User: A glutamine on one strand of my target, Chromosome 2 open reading frame 76, sits among several side chains of a nanobody. What does this site want from a binder?

Target: MAGERLSYPEDLDVPAVVTVRLIRSFEQRNFKPVVFQQVSLNQTVQDFMRCVRDDIAAREGLPPPFRKYGYDTMKIIHQAHGSKTNELVMSLDDDEKLILQDDQTLRAAGVANETEVGFFRKEDYVFYKANPKSKW

Starting nanobody: EVQLLESGGGEVQPGGSLRLSCAASGFTVSDNSMSWYRQAPGKQREWVSVIYRAGHTFYAESVKGRFTISRDNAKNTLYLQMSSLRAEDTAVYYCAKAKSHSGDPEYYWGQGTLVTVKP

Backbone model:
Amino acid sequence: MAGERLSYPEDLDVPAVVTVRLIRSFEQRNFKPVVFQQVSLNQTVQDFMRCVRDDIAAREGLPPPFRKYGYDTMKIIHQAHGSKTNELVMSLDDDEKLILQDDQTLRAAGVANETEVGFFRKEDYVFYKANPKSKW
Amino acid sequence: EVQLLESGGGEVQPGGSLRLSCAASGFTVSDNSMSWYRQAPGKQREWVSVIYRAGHTFYAESVKGRFTISRDNAKNTLYLQMSSLRAEDTAVYYCAKAKSHSGDPEYYWGQGTLVTVKP
């Protein structure tokens, strides 16, 4: 049986593909992407974070240090409708616009099909912003 | 080889219930995200529900509260329990497994099972 490619109509009931960049260290660029398919954009950010943590805890292709780390904050890196020009660096700007709020739906937070989000510890991010050492 | 076989479709009155089954072979259902889609005559195939590998479930708004996705790991089978059926639920229902392609929404599909809700 051959797979079929699905197009995404403008109707908002279509599920999304979301890439989650698990970030253990901003300074050392210690991160791994994990792709989630069929993501409901009507779920809350809090629910999605829980789903991601539960999935990665047992994901065989993911190195053990990434499976449990205390990820608690998501921030949009790439939106589906914007150009993908540099995936090596997560912007330190626009936190109010790009950090996802727990009680928003993913859609209301700006997540769409092919969006990439960083998933990290808030403490790591706050520390890094105060003392950025990497230019990537 | 990945195979998906849907069953359990049929005719039902509005407000009725049906349970769809999807027997899977060639992979383990509980190790994968599994989903249901449907296609009404003359329309695009649309997403209905997903159960993630870790067991979390989500639904299209049009079916939330009426449909329940589940799986039986011992039987390697995916289910869709449909309740409070409406005429607009009439469609061929497909079980789906995503291929392991990053960012590419390609799926393995079954043959489908027809659900007809009489007006």

Advisor: That is target Q38, numbering each chain sequentially. The structures and binding changes discussed here are computational predictions, not observations.

User: The first round is A to E at position 54, in the binder's CDR2, where alanine rests against target D54. Is predicted binding up, down, or flat?

Advisor: Down, so the start remains the working design. No reliable pose emerges, but glutamate beside an aspartate probably brings charge repulsion.

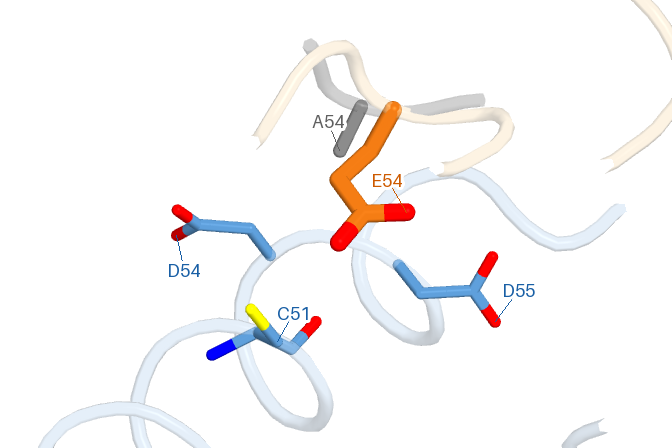
A to E at position 54 near target C51, D54 and D55, with the old side chain gray, the new one orange and target residues blue. Throughout, dashed lines are the polar contacts of just the one model drawn; some don't hold up in repeat predictions, and the text doesn't count them.

User: In CDR3, Y107 touches target L6 and Q38 and shares a backbone hydrogen bond with E4. Can I order Y to M at position 107 without losing binding?

Advisor: Yes, binding is predicted to improve, and M107 joins the working design. It keeps only the Q38 contact, and binder D104 loses its salt bridge to target R5. However, binder W47 and A60 reach target D13, and Y52 bonds to the backbone of target S40, so the gain may come from the nanobody settling differently.

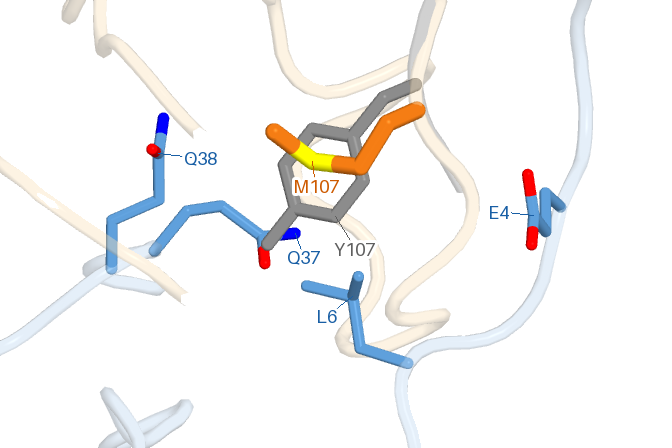
Y to M at position 107, with target E4, L6 and Q38.

User: Binder Y52 hydrogen-bonds to the target backbone at Q38 and S40 and lies against Q38 and C51. Is binding better after Y to E at position 52, or not?

Advisor: Not. It is predicted to be far worse, with no dependable pose. Glutamate probably cannot fill the ring's space.

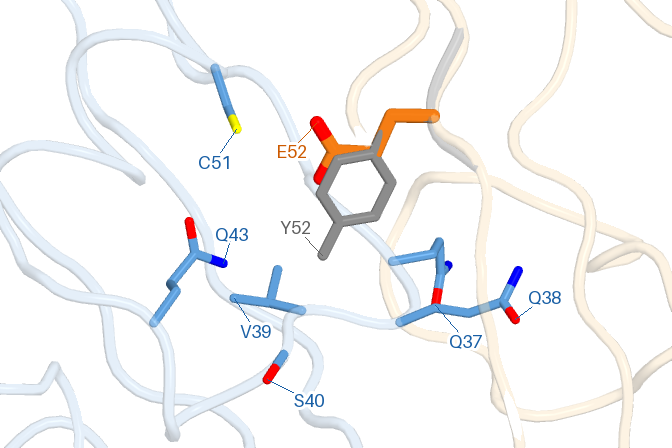
Y to E at position 52, laid onto the earlier pose near target Q38, S40 and C51.

User: Next is G to Y at position 103, where the CDR3 glycine grazes target V17, V35 and Q37. Up, down, or flat?

Advisor: Up in the prediction, and Y103 is carried forward. Its ring leans on target V35, plausibly covering a hydrophobic spot on the strand.

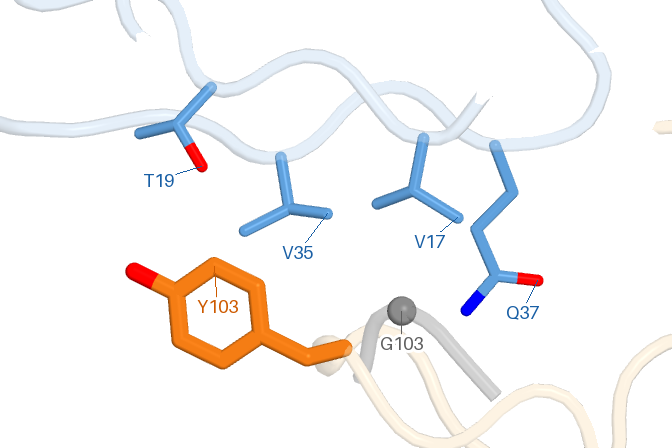
G to Y at position 103, with target V17, V35 and Q37.

User: Binder M107 sits against target Q38. Can I safely go back, M to Y at position 107?

Advisor: Yes, predicted binding holds about steady, though the working design keeps methionine. Tyrosine only skims Q38, while binder P105 gains a contact with target Q37 and D104 loses its bond there. Methionine's earlier advantage apparently depends on the surrounding loop.

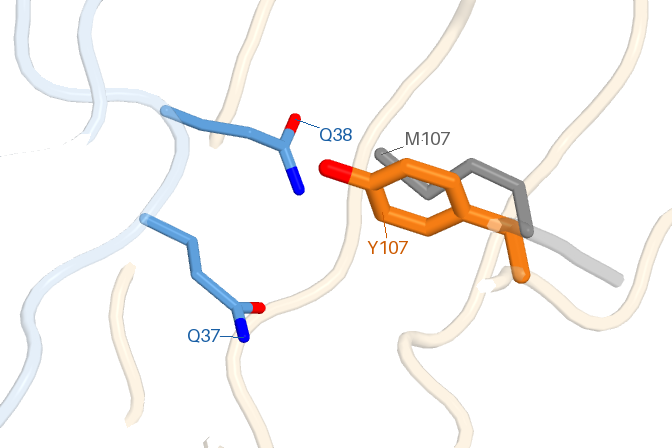
M to Y at position 107, with target Q37 and Q38.

User: V50 in CDR2 also touches target Q38. Is binding better after V to Y at position 50?

Advisor: No, it is modelled as far worse. No trustworthy pose results, and the ring is probably too bulky for the space beside Q38.

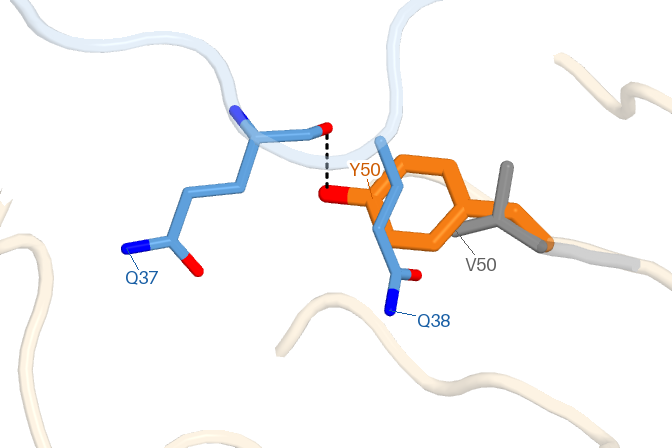
V to Y at position 50, with target Q37 and Q38.

User: This round pairs S to L at position 102 with D to N at position 104. Both old residues make backbone hydrogen bonds with target Q37. Which way does binding go?

Advisor: Down, by prediction. Both bonds vanish, and binder M107 slips off target Q38. The loop may be loosening from the strand, but neither edit can be blamed alone.

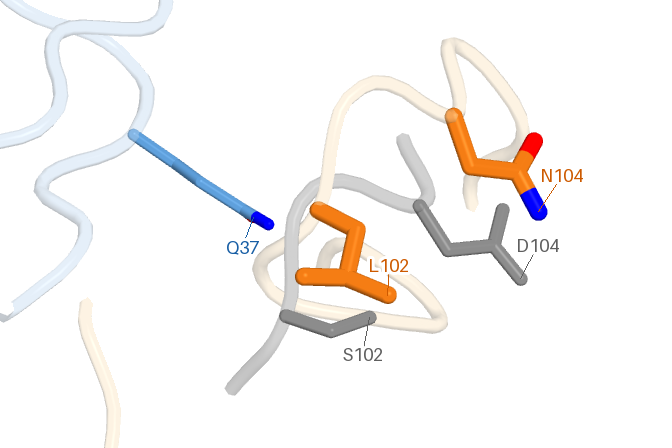
S to L at position 102 and D to N at position 104, with target Q37.

User: Binder Y52 now bonds to the backbone of target Q38 and touches C51. Can I order Y to E at position 52 on this working design?

Advisor: No, expect a large drop. The nanobody is modelled in a different pose, with E52 against target H81, S91, L92 and the like-charged D93. This suggests the tyrosine helps hold the original placement.

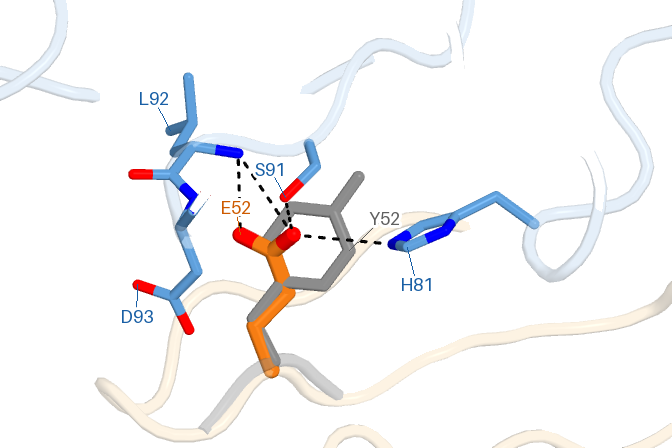
Y to E at position 52, with the old binder laid onto the new pose near target H81, S91, L92 and D93.

User: Take D to T at position 104 with M to Y at position 107. The aspartate has a backbone bond with target Q37, and the methionine touches Q38. Better, or not?

Advisor: Better, yes, as computed, and both enter the working design. T104 has no stable target contact, while Y107 lies on Q38. Binder R53, E61 and P105 gain contacts with target D55, N42 and V17, respectively. Since the tyrosine edit alone is flat, threonine or the pairing probably helps, perhaps by reshaping the loop.

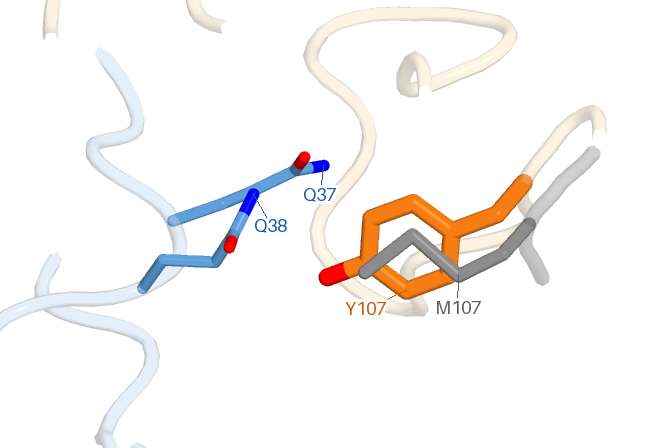
M to Y at position 107, with target Q37 and Q38.

User: Binder R53 meets target D55 through a salt bridge, packing and a bond to its backbone, but lies near target R59. Up, down, or flat for R to E at position 53?

Advisor: Flat in the model, and arginine stays. Glutamate faces the like charge of D55, but binder Y52 gains a bond to the backbone of target Q37, and H101 meets target R59. These changes may cancel out.

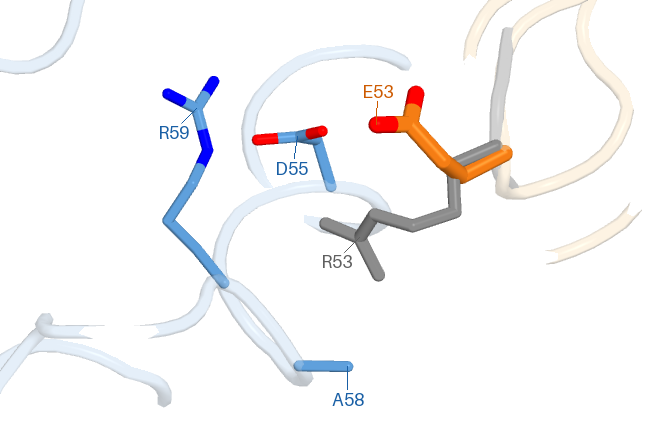
R to E at position 53, with target D55, A58 and R59.

User: S35 in CDR1 hydrogen-bonds to target Q38. Can I order S to H at position 35 without worry?

Advisor: No, predicted binding falls sharply, and no convincing pose remains. Histidine probably crowds the glutamine where a small hydroxyl fits.

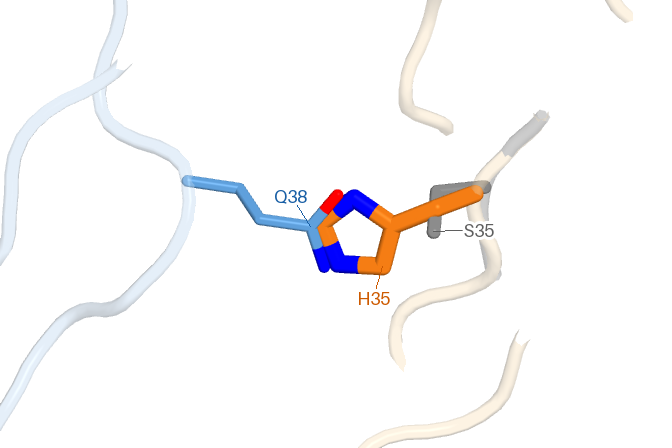
S to H at position 35, laid onto the earlier pose beside target Q38.

User: A98 in CDR3 just brushes target Q37. Is binding better after A to S at position 98?

Advisor: No, it is predicted to be worse. Serine bonds to target Q38, but binder S100 loses its backbone bond with Q37, and R53 loses part of its hold on target D55. The new bond may come at the expense of the wider fit.

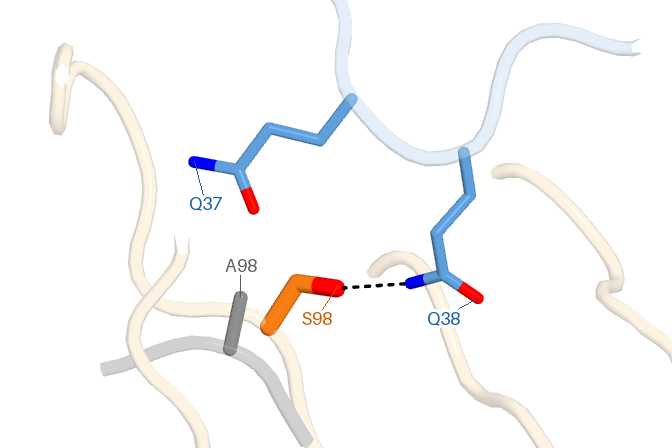
A to S at position 98, with target Q37 and Q38.

User: What about H to L at position 101 with S to W at position 102? The histidine grazes target V35, Q37 and R59, and the serine has a backbone bond with Q37. Up, down, or flat?

Advisor: Far down, the model says. Both new residues only skim the target, the Q37 bond goes, and binder Y107 leaves target Q38. The added hydrophobic bulk may displace the loop, though the two edits are not separated.

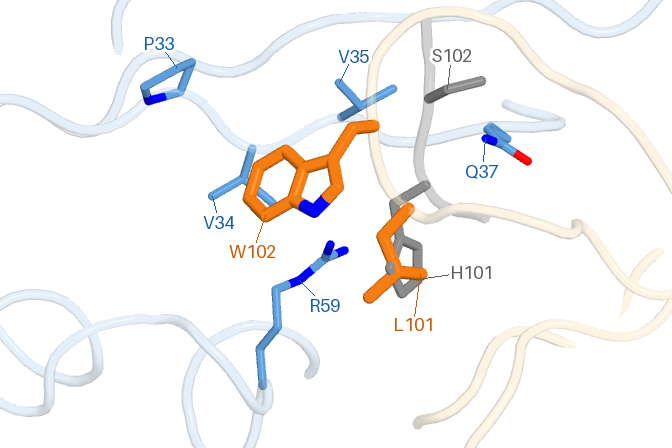
H to L at position 101 and S to W at position 102, with target V35, Q37 and R59.

User: Can I order Y to F at position 52 with H to E at position 56? The tyrosine contacts target C51 and the Q38 backbone. The histidine lies on the target helix at R50, C51 and D54, hydrogen-bonding to D54.

Advisor: No, a large loss is expected, and the pose is unresolved. Removing the hydroxyl and placing an acid near D54 could each contribute.

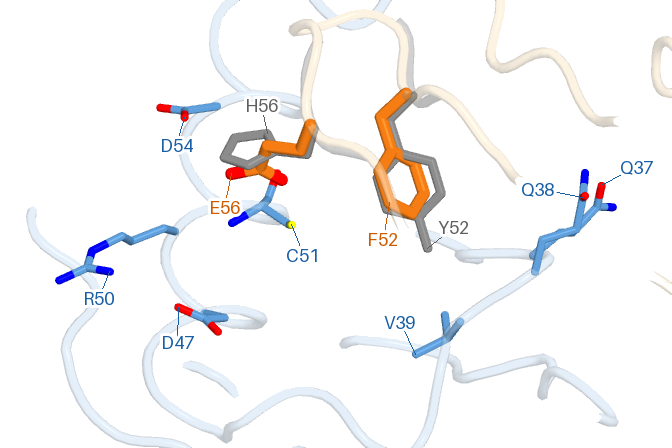
Y to F at position 52 and H to E at position 56, laid onto the earlier pose near target Q38, R50, C51 and D54.

User: Binder Y103 rests on target V35. Is binding better after Y to N at position 103?

Advisor: Not better; it is predicted to be about unchanged, and tyrosine stays. Asparagine also reaches V35, so that contact seems not to need a ring.

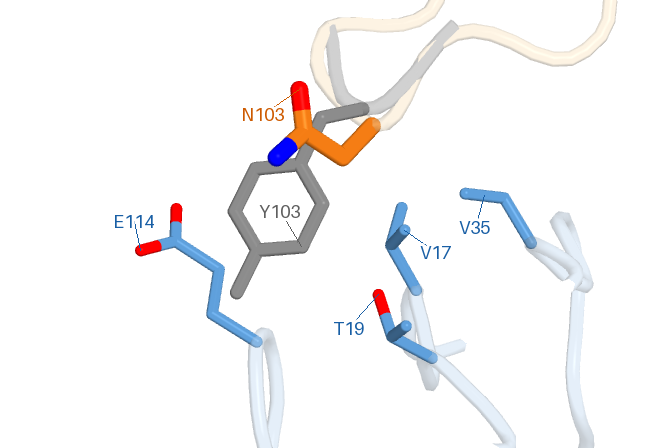
Y to N at position 103, with target V17, T19 and V35.

User: F58 in CDR2 nestles against target S40, Q43 and C51. Up, down, or flat for F to Y at position 58?

Advisor: Down, as modelled. Tyrosine keeps those contacts and adds a hydrogen bond to Q43, so the contacts do not explain the loss.

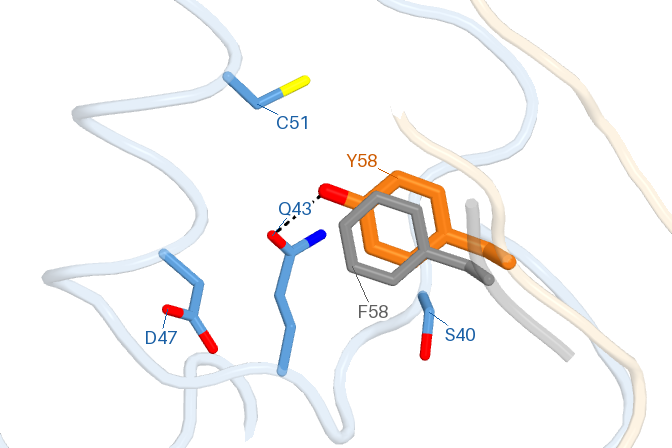
F to Y at position 58, with target S40, Q43 and C51.

User: Is R to K at position 53 safe to order, given arginine's salt bridge to target D55?

Advisor: Yes, binding is expected to hold, though the edit is not kept. Lysine merely brushes target A58, again suggesting that the bridge adds little overall.

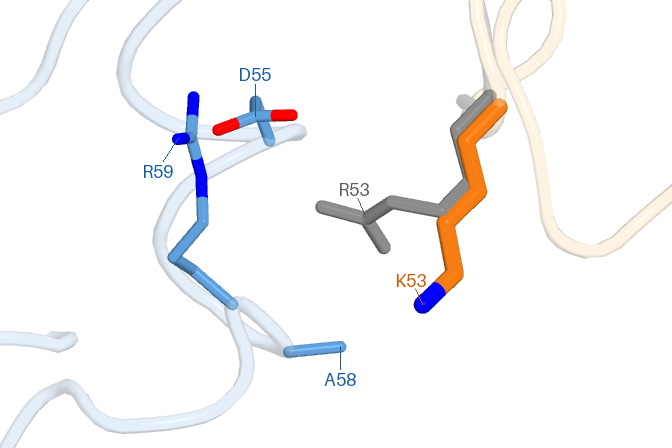
R to K at position 53, with target D55, A58 and R59.

User: Binder H56 covers target R50, C51 and D54 and bonds to D54. Is binding better after H to S at position 56?

Advisor: No, the prediction is far worse. Serine hardly reaches C51 and D54, and is probably too short to replace either the packing or the bond.

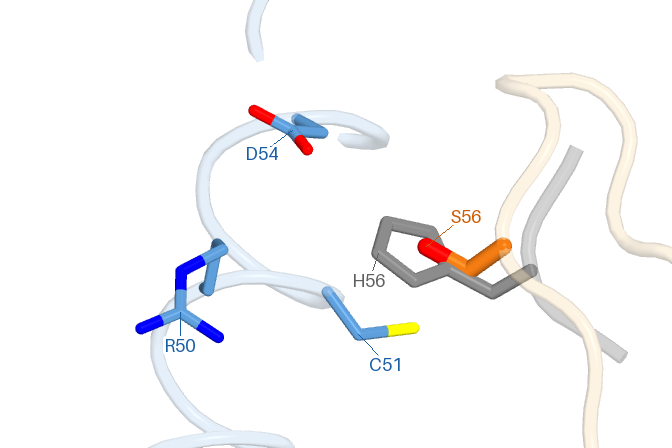
H to S at position 56, with target R50, C51 and D54.

User: Which design ranks highest overall?

Advisor: The working design from round nine, predicted to bind far better than the start, with a confidently modelled interface. It carries G to Y at position 103 and D to T at position 104, with tyrosine back at 107.

Sequence: EVQLLESGGGEVQPGGSLRLSCAASGFTVSDNSMSWYRQAPGKQREWVSVIYRAGHTFYAESVKGRFTISRDNAKNTLYLQMSSLRAEDTAVYYCAKAKSHSYTPEYYWGQGTLVTVKP

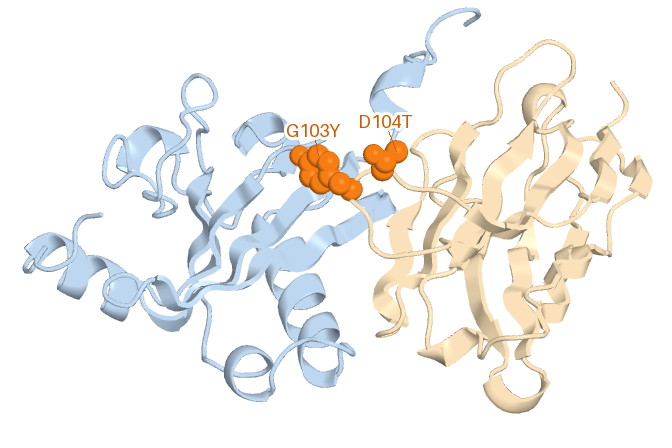
The final complex, with the target pale blue, the binder pale orange and side chains that differ from the start as orange spheres.

User: So what does this target want?

Advisor: The predictions favor a close fit around target Q38, with small side chains at binder positions 35 and 50 and a tyrosine at 52 bonding to the target backbone. Around target C51, they favor histidine at binder position 56 and phenylalanine at 58. In CDR3, they favor backbone bonds from S100 and S102 to target Q37, a side chain at 103 that reaches target V35, and T104 paired with Y107. Binder position 53 tolerates either charge.

They argue against crowding Q38, placing acids beside target D54, or loading binder positions 101 and 102 with hydrophobic bulk. An extra hydrogen bond is not enough to justify an edit, since the hydroxyls added at binder positions 58 and 98 each make one and still lower predicted binding.